# Editing a minibinder against 5-hydroxyisourate hydrolase

Our target was 5-hydroxyisourate hydrolase from Pleosporomycetidae.

Target sequence: MSTTETKPPITCHVLDTTVGRPAPSIPVLLTLHNPPPSLSSNPLTFSAQTNSDGRVTSWTPTSPFSASSVENVFQSEEGGEQMWSLRFDTEGYFGGRGVDTFFPEVEVRFRIKECQRGLRGGRREHFHVPVLLGPFGYTTYRGS

Starting minibinder: MKYRYEVTITFENGTQLVIPMVSERPPEDIIKVEDNKTYLKFHSPDSDEPEPFDHAPKGTVRRLN

Predicted starting complex, target first:
Amino acid sequence: MSTTETKPPITCHVLDTTVGRPAPSIPVLLTLHNPPPSLSSNPLTFSAQTNSDGRVTSWTPTSPFSASSVENVFQSEEGGEQMWSLRFDTEGYFGGRGVDTFFPEVEVRFRIKECQRGLRGGRREHFHVPVLLGPFGYTTYRGS
Amino acid sequence: MKYRYEVTITFENGTQLVIPMVSERPPEDIIKVEDNKTYLKFHSPDSDEPEPFDHAPKGTVRRLN
Repeated sequence: MSTTETKPPITCHVLDTTVGRPAPSIPVLLTLHNPPPSLSSNPLTFSAQTNSDGRVTSWTPTSPFSASSVENVFQSEEGGEQMWSLRFDTEGYFGGRGVDTFFPEVEVRFRIKECQRGLRGGRREHFHVPVLLGPFGYTTYRGS
Repeated sequence: MKYRYEVTITFENGTQLVIPMVSERPPEDIIKVEDNKTYLKFHSPDSDEPEPFDHAPKGTVRRLN
């Protein structure tokens, strides 16, 4: 085995822009809104919390009856474009620091094209979603 | 002392994000340029070493105060 670690195809990171530090312990819900019918007739959800570095690097399915991992559904050969979202439960983070915030949560919706999942001769891509979080404004973009 | 920064990230298509940031750290601890890539940095509460937060194709930082 090499020293390279395998990571899920979707990761995120939260930085508090008021102090230039990571935002730890934020619950995050990852949703695949249009799963292949063979895997589920309903959206699939995965949960995590940001760690001490403000990162999510692994996901847990929210249903104990689903064997589907993020990797398995990301690599599904069925279906085309996938519609995903990340929901960051940020109210507790600012509340615990005595900071008022306009946002009870932050949600980022994005799409992943079939060719970006390594299908049909395409190159598999990694999707990193940083959130530069402030109490009255935030910025997100596709990172690396 | 807290410094006020403006961080500009420029993507390959010329699109820019301009992000305000407050930090006690000097500008060299806000971004790092390595191999023609720019990394936003942060300091974990458990470490004195700045850690890369994320990288962008090109970035700059400007101190406002």

Every structure and binding outcome here was computed, and none was measured.

## The binder's second and fifth strands

We began with F53Y, which, it would seem, left predicted affinity where it was. In the binder's fifth strand, F53 had rested on target P130. The tyrosine lay against target R55 instead, and binder D54 gained a hydrogen bond to target H128. The starting design remained the incumbent, our best so far.

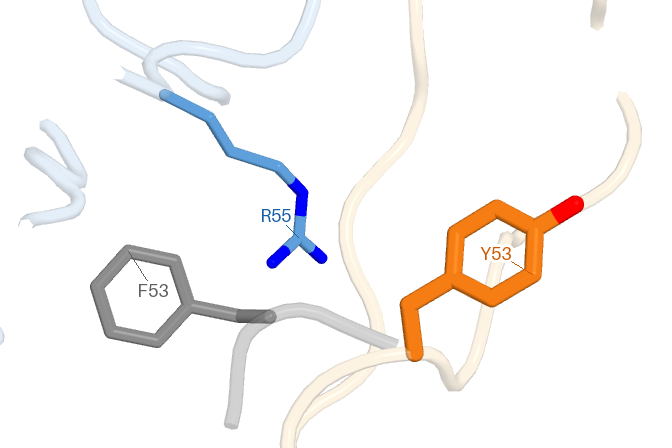
F53Y near target R55, with the old binder overlaid on the new pose, the old side chain gray, the new one orange and target residues blue. In every panel, a dashed line is a polar contact in that particular model; the description keeps to bonds found in a majority of the models.

The L17R+M21L+V22A+L40E candidate, modelled with the target, was seemingly a far weaker binder. Those positions had covered target T139, Y141, L132 and the stretch from L15 to G20, and now no reliable pose emerged. Putting charges in place of packing leucines may have hurt, but no single edit could be blamed.

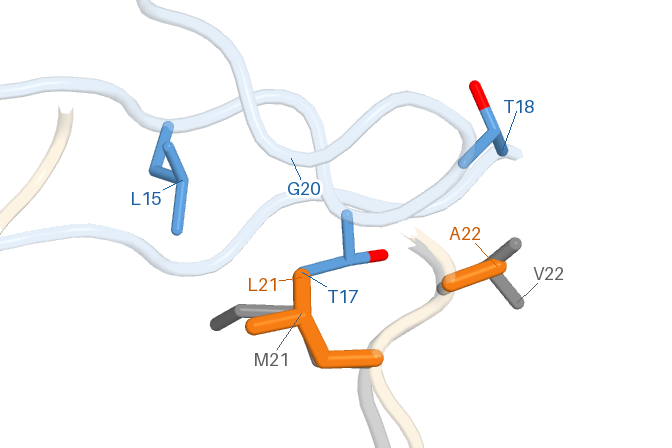
The V22A and M21L edits beside target L15, T17, T18 and G20.

The P20I candidate probably bound about equally, by prediction. This second-strand proline had only grazed target T17, and isoleucine found no lasting contact. The pose shifted, bringing binder I30 onto target L15 and taking binder L40 off target L132, with no net benefit.

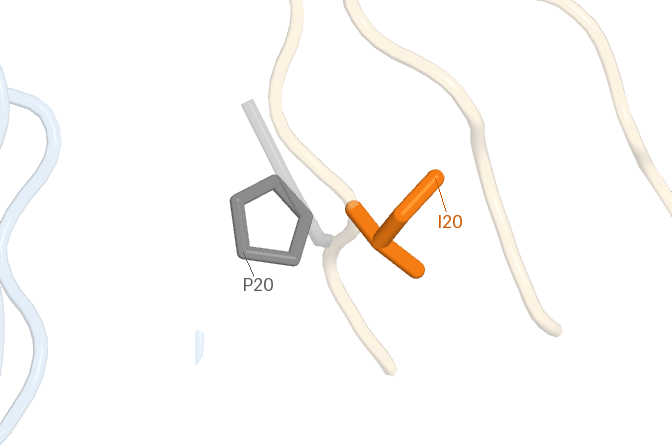
P20I, with no target residue near enough to draw.

## The fourth strand and its loop

It would seem that S44N left computed affinity unchanged. The binder's loop serine had hydrogen-bonded to target D53, and asparagine, another small polar donor, did the same job.

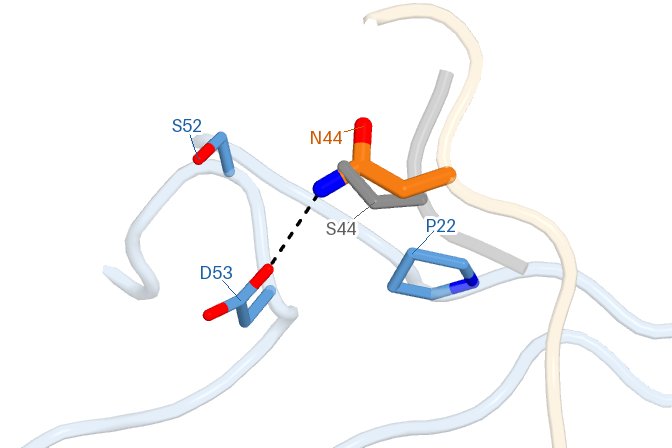
S44N beside target P22, S52 and D53.

Modelled in complex, the L40A candidate was seemingly a weaker binder. The fourth-strand leucine had packed against target L132, and with alanine the pose became uncertain. Since P20I had shed that contact harmlessly, the leucine may also have supported the binder's own fold.

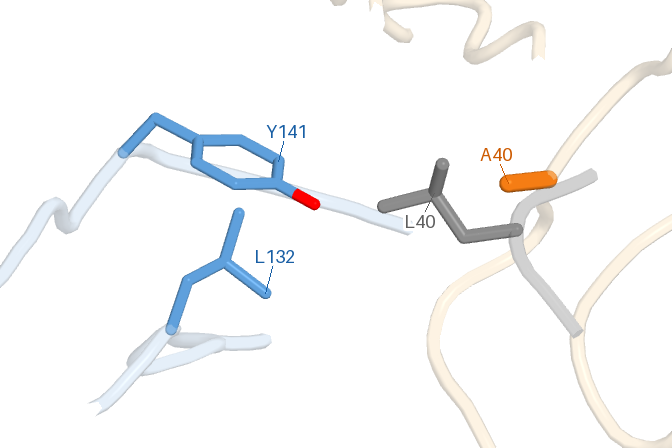
L40A with target L132 and Y141.

## The fifth strand and the backbone pairing

The D54L candidate was predicted to bind about as well as the incumbent. The aspartate had sat against target G143, whereas leucine merely brushed target H128 and S144. Binder F42 meanwhile traded target H13 for G20 and R21. The added hydrophobic bulk apparently found little to cover.

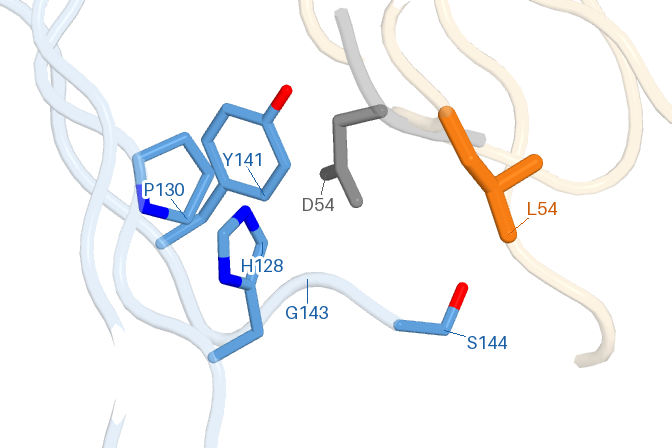
D54L among target H128, P130, Y141, G143 and S144.

F53T, it would seem, also left predicted affinity where it was. Threonine gave up the packing on target P130 and scarcely reached target R55, so the aromatic ring looked dispensable in this pose.

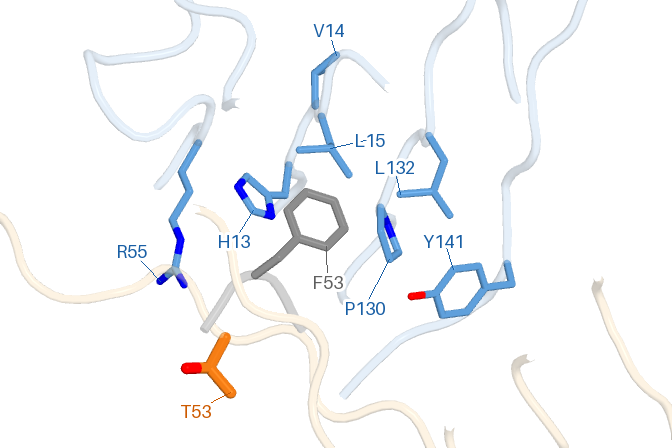
F53T with nearby target residues including H13, R55 and P130.

The F53D candidate, once modelled, was seemingly a weaker binder, with no dependable pose. Lost packing on target P130 could hardly explain that, given the threonine result. More likely the charge was costly to shield from water, or aspartate suited the strand poorly.

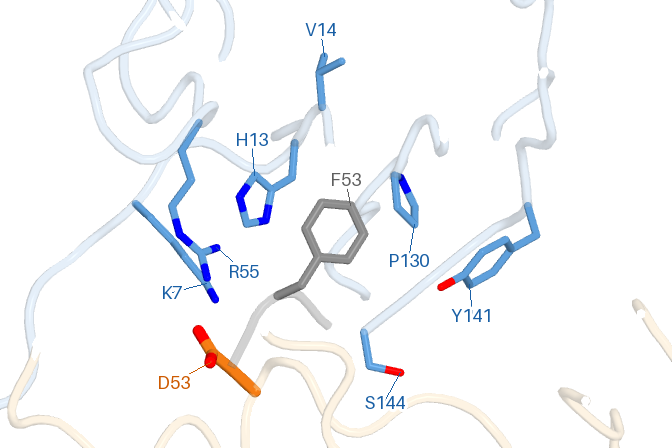
F53D overlaid on the earlier design's pose, near target H13, R55 and P130.

The V22G candidate probably bound about equally, in the model. Binder V22 had paired its backbone with target T17, V19 and G20 and leaned on T18. Glycine kept the bonds to T17 and G20, which need no side chain, and binder M1 picked up target V19.

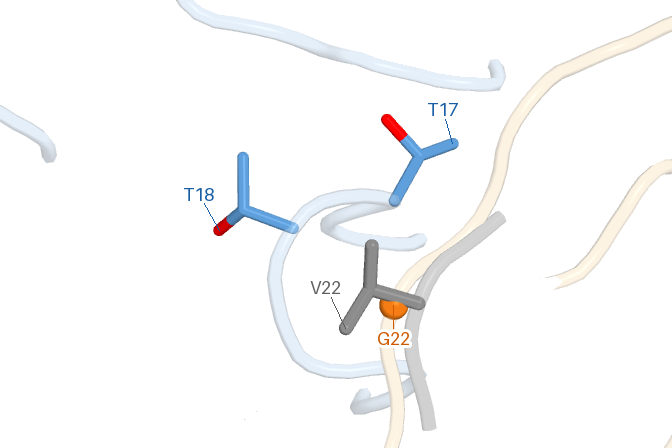
V22G beside target T17 and T18.

It would seem that F53H made no difference to expected affinity. Histidine left target P130 and only skimmed target H13 and R55. Position 53 had thus accepted varied side chains, though not the acidic one, and the starting design was still the incumbent.

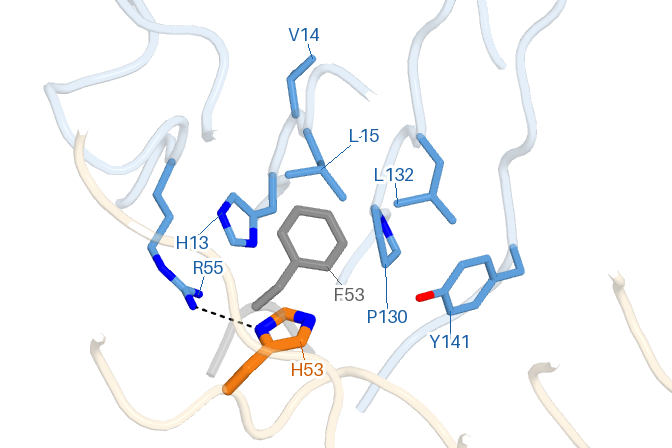
F53H with nearby target residues including H13, R55 and P130.

## Across the fourth and fifth strands

The K41I+H43D+E51T+P52E candidate, modelled with the target, was seemingly a stronger binder, and it became the incumbent. Binder T51 made a hydrogen bond to target D53, where the glutamate had held no stable contact. Position 41 stayed clear of the target, 43 still grazed G20 to P22, and 52 kept its backbone bond to target R55. Binder P45 and D46 also settled onto target P22 and S52, respectively. Replacing an acid with a hydroxyl near target D53 made chemical sense, but the credit belonged to the set.

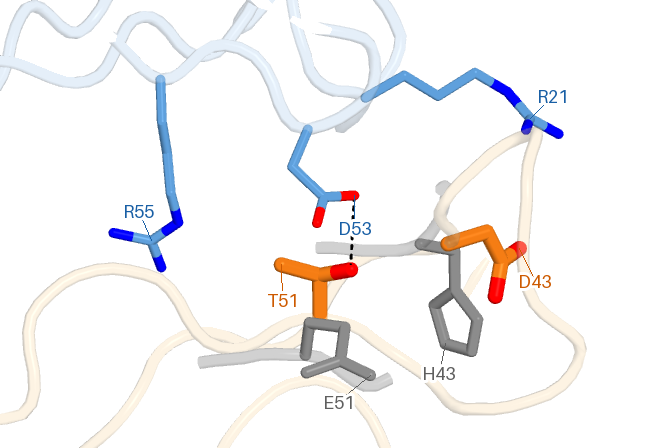
The E51T and H43D edits near target R21, D53 and R55.

Adding P50E gave a candidate predicted to bind far better, and we carried it forward. The fifth-strand proline had made no lasting contact, while the glutamate's backbone hydrogen-bonded to target R55. The pose moved as well. Binder F42 gained target T17 and L132, and binder D43 paired its backbone with target G20, while binder I9 and F11 left target Y141. Proline restricts the backbone and lacks an amide hydrogen, so removing it plausibly let the strand settle differently.

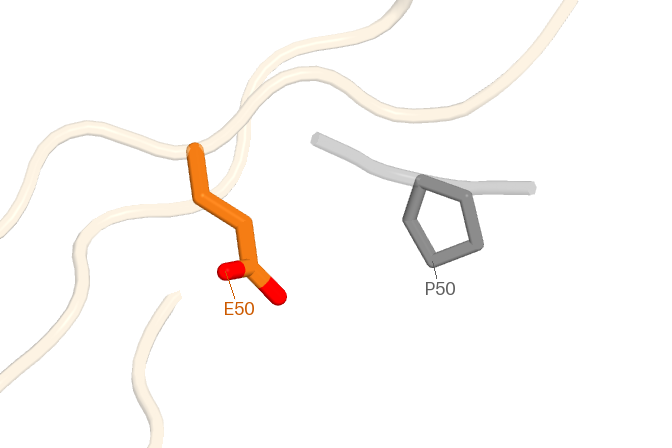
P50E with the old binder overlaid on the new pose and no target residue near enough to draw.

It would seem that E50I left predicted affinity where it was. Isoleucine kept the backbone bond to target R55 despite its very different chemistry. That suggested the earlier gain came from losing proline rather than acquiring charge. The incumbent kept E50.

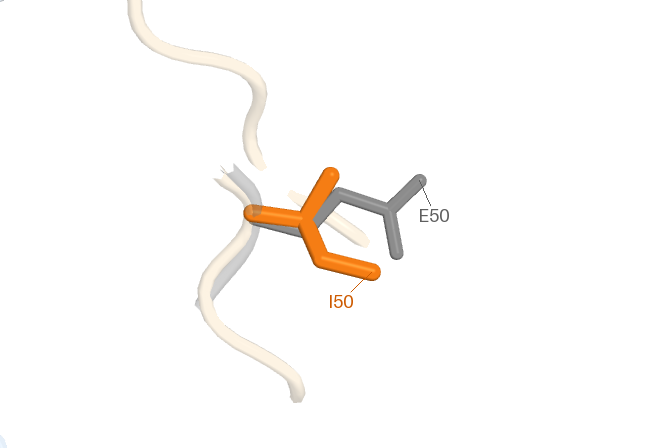
E50I, with no target residue close enough to be shown.

The E49F candidate was seemingly a far weaker binder when modelled. Next door in the fifth strand, E49 had formed a salt bridge with target R55 and nestled against target H13, P22 and D53, despite sharing D53's charge. Phenylalanine touched only D53, and the backbone bonds from binder E50 and E52 to target R55 and Y141 vanished too. A nonpolar ring evidently could not stand in for the carboxylate.

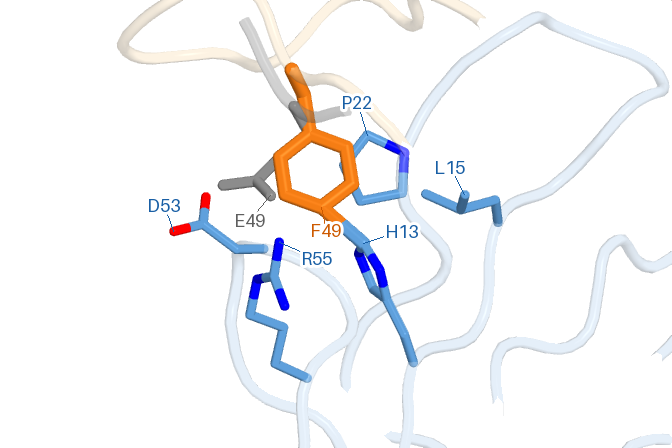
E49F among target H13, L15, P22, D53 and R55.

The S23L+F42N+S44R+E52L candidate probably bound far worse, by prediction, and had no trustworthy pose. Binder S23 had hardly met target V19, but F42 had covered the patch around target L15 and L132, S44 had bonded to target D53, and E52 to target Y141 and S144. Losing the ring was a plausible cause, although this candidate could not separate the edits.

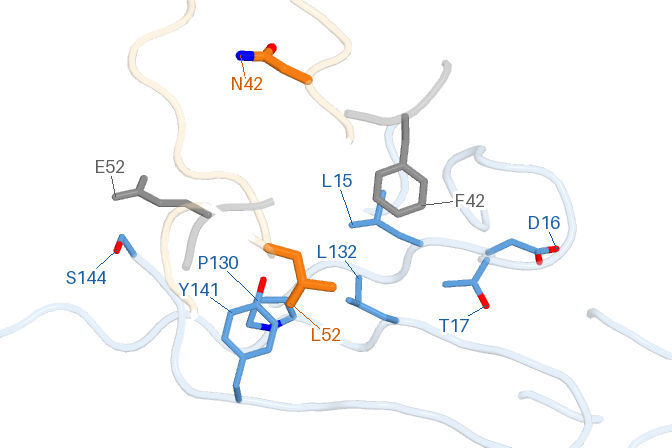
The F42N and E52L edits overlaid on the earlier design's pose, near target L15, T17, L132, Y141 and S144.

## Around the loop between the fourth and fifth strands

S44G, it would seem, left predicted affinity higher, and this candidate became the incumbent. The serine had packed on target P22 and hydrogen-bonded to target D53. Glycine gave up that bond and only brushed P22, while binder P45 gained target S52. Its backbone freedom perhaps let the loop sit more comfortably, which the asparagine tried in the earlier pose would not have offered.

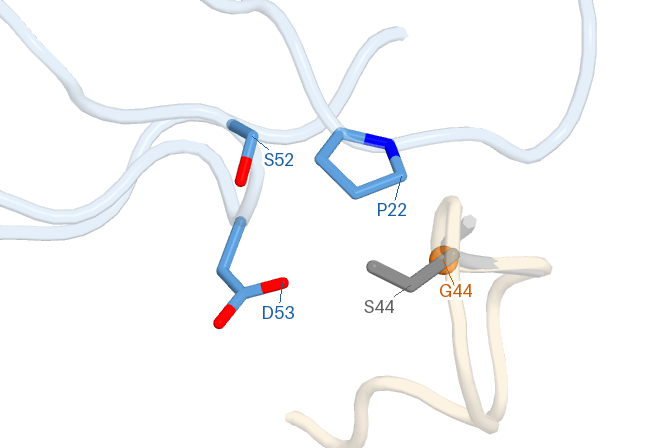
S44G beside target P22, S52 and D53.

Modelled in complex, the F42M candidate was seemingly a far weaker binder. The fourth-strand ring had spanned target L15, T17, G20, R21 and L132. Methionine reached P22 but lost T17 and L132, and binder D43's backbone bond to target G20 disappeared. Being hydrophobic was apparently not enough here without a broad, rigid shape.

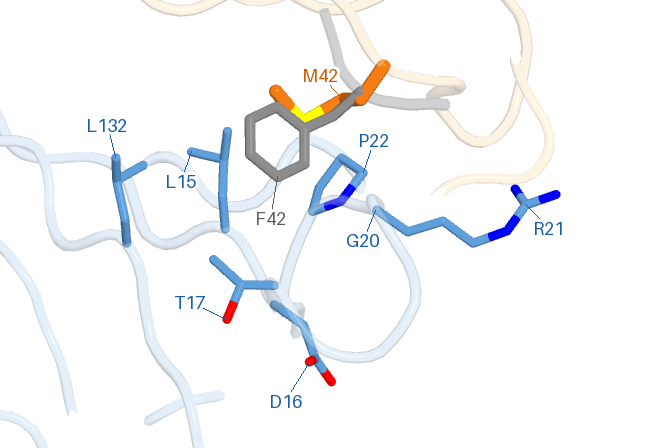
F42M among target L15, D16, T17, G20, R21, P22 and L132.

The D43H candidate was expected to bind about equally. Restoring the original histidine preserved the backbone pairing with target G20, while binder F42 gained target D16 and binder P45 lost target S52. The side chain seemed to matter little, and D43 stayed.

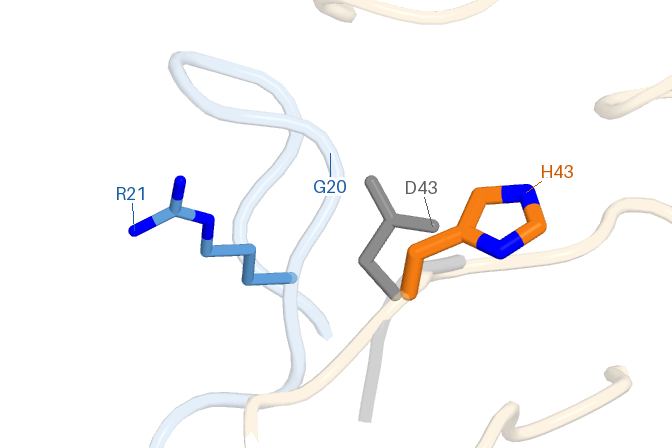
D43H beside target G20 and R21.

It would seem that E49K left predicted affinity far lower. The incumbent's glutamate had hydrogen-bonded to target H13 and paired with target R55. Lysine formed a salt bridge with target D53 instead, but lost both those partners, and binder F42 slipped off target T17 and L132. As with phenylalanine, the missing carboxylate looked decisive, and relieving the repulsion from D53 did not compensate.

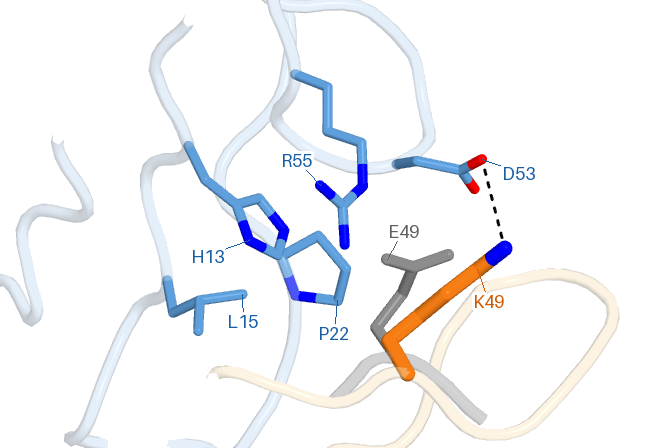
E49K among target H13, L15, P22, D53 and R55.

## What the interface asked for

The best design carried K41I+H43D+S44G+P50E+E51T+P52E. It had a confidently modelled interface and was predicted to bind far better than the start.

Final minibinder: MKYRYEVTITFENGTQLVIPMVSERPPEDIIKVEDNKTYLIFDGPDSDEETEFDHAPKGTVRRLN

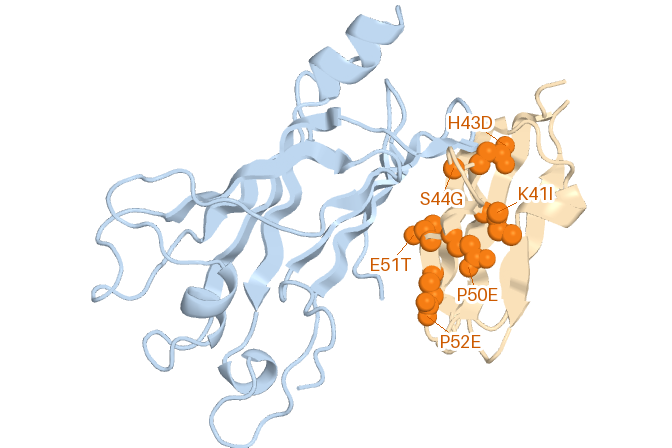
The final complex, with the target pale blue, the binder pale orange and side chains that differ from the start as orange spheres.

The predictions favored two anchors on the binder: a phenylalanine at 42, spread over target L15, T17, G20, R21 and L132, and a glutamate at 49, engaging target H13 and R55. Around them, the backbone at binder 22 paired with target T17 and G20, and at 43 with G20, with little apparent demand on the side chains. The models also favored glycine at 44 and freedom from proline at 50.

Other contacts completed the final model, though their individual worth there went untested. Binder I19 covered target L132, E24 formed a salt bridge with target R21, and P45 rested on target S52. Binder T51 and F53 met target Y141, while E52 and D54 met target S144.

The predictions argued against methionine at 42 and against an aromatic or positive side chain at 49. In the starting pose, they also disfavored alanine at 40 and aspartate at 53. Above all, they favored keeping the ring and the carboxylate in place, with a backbone free enough to seat both.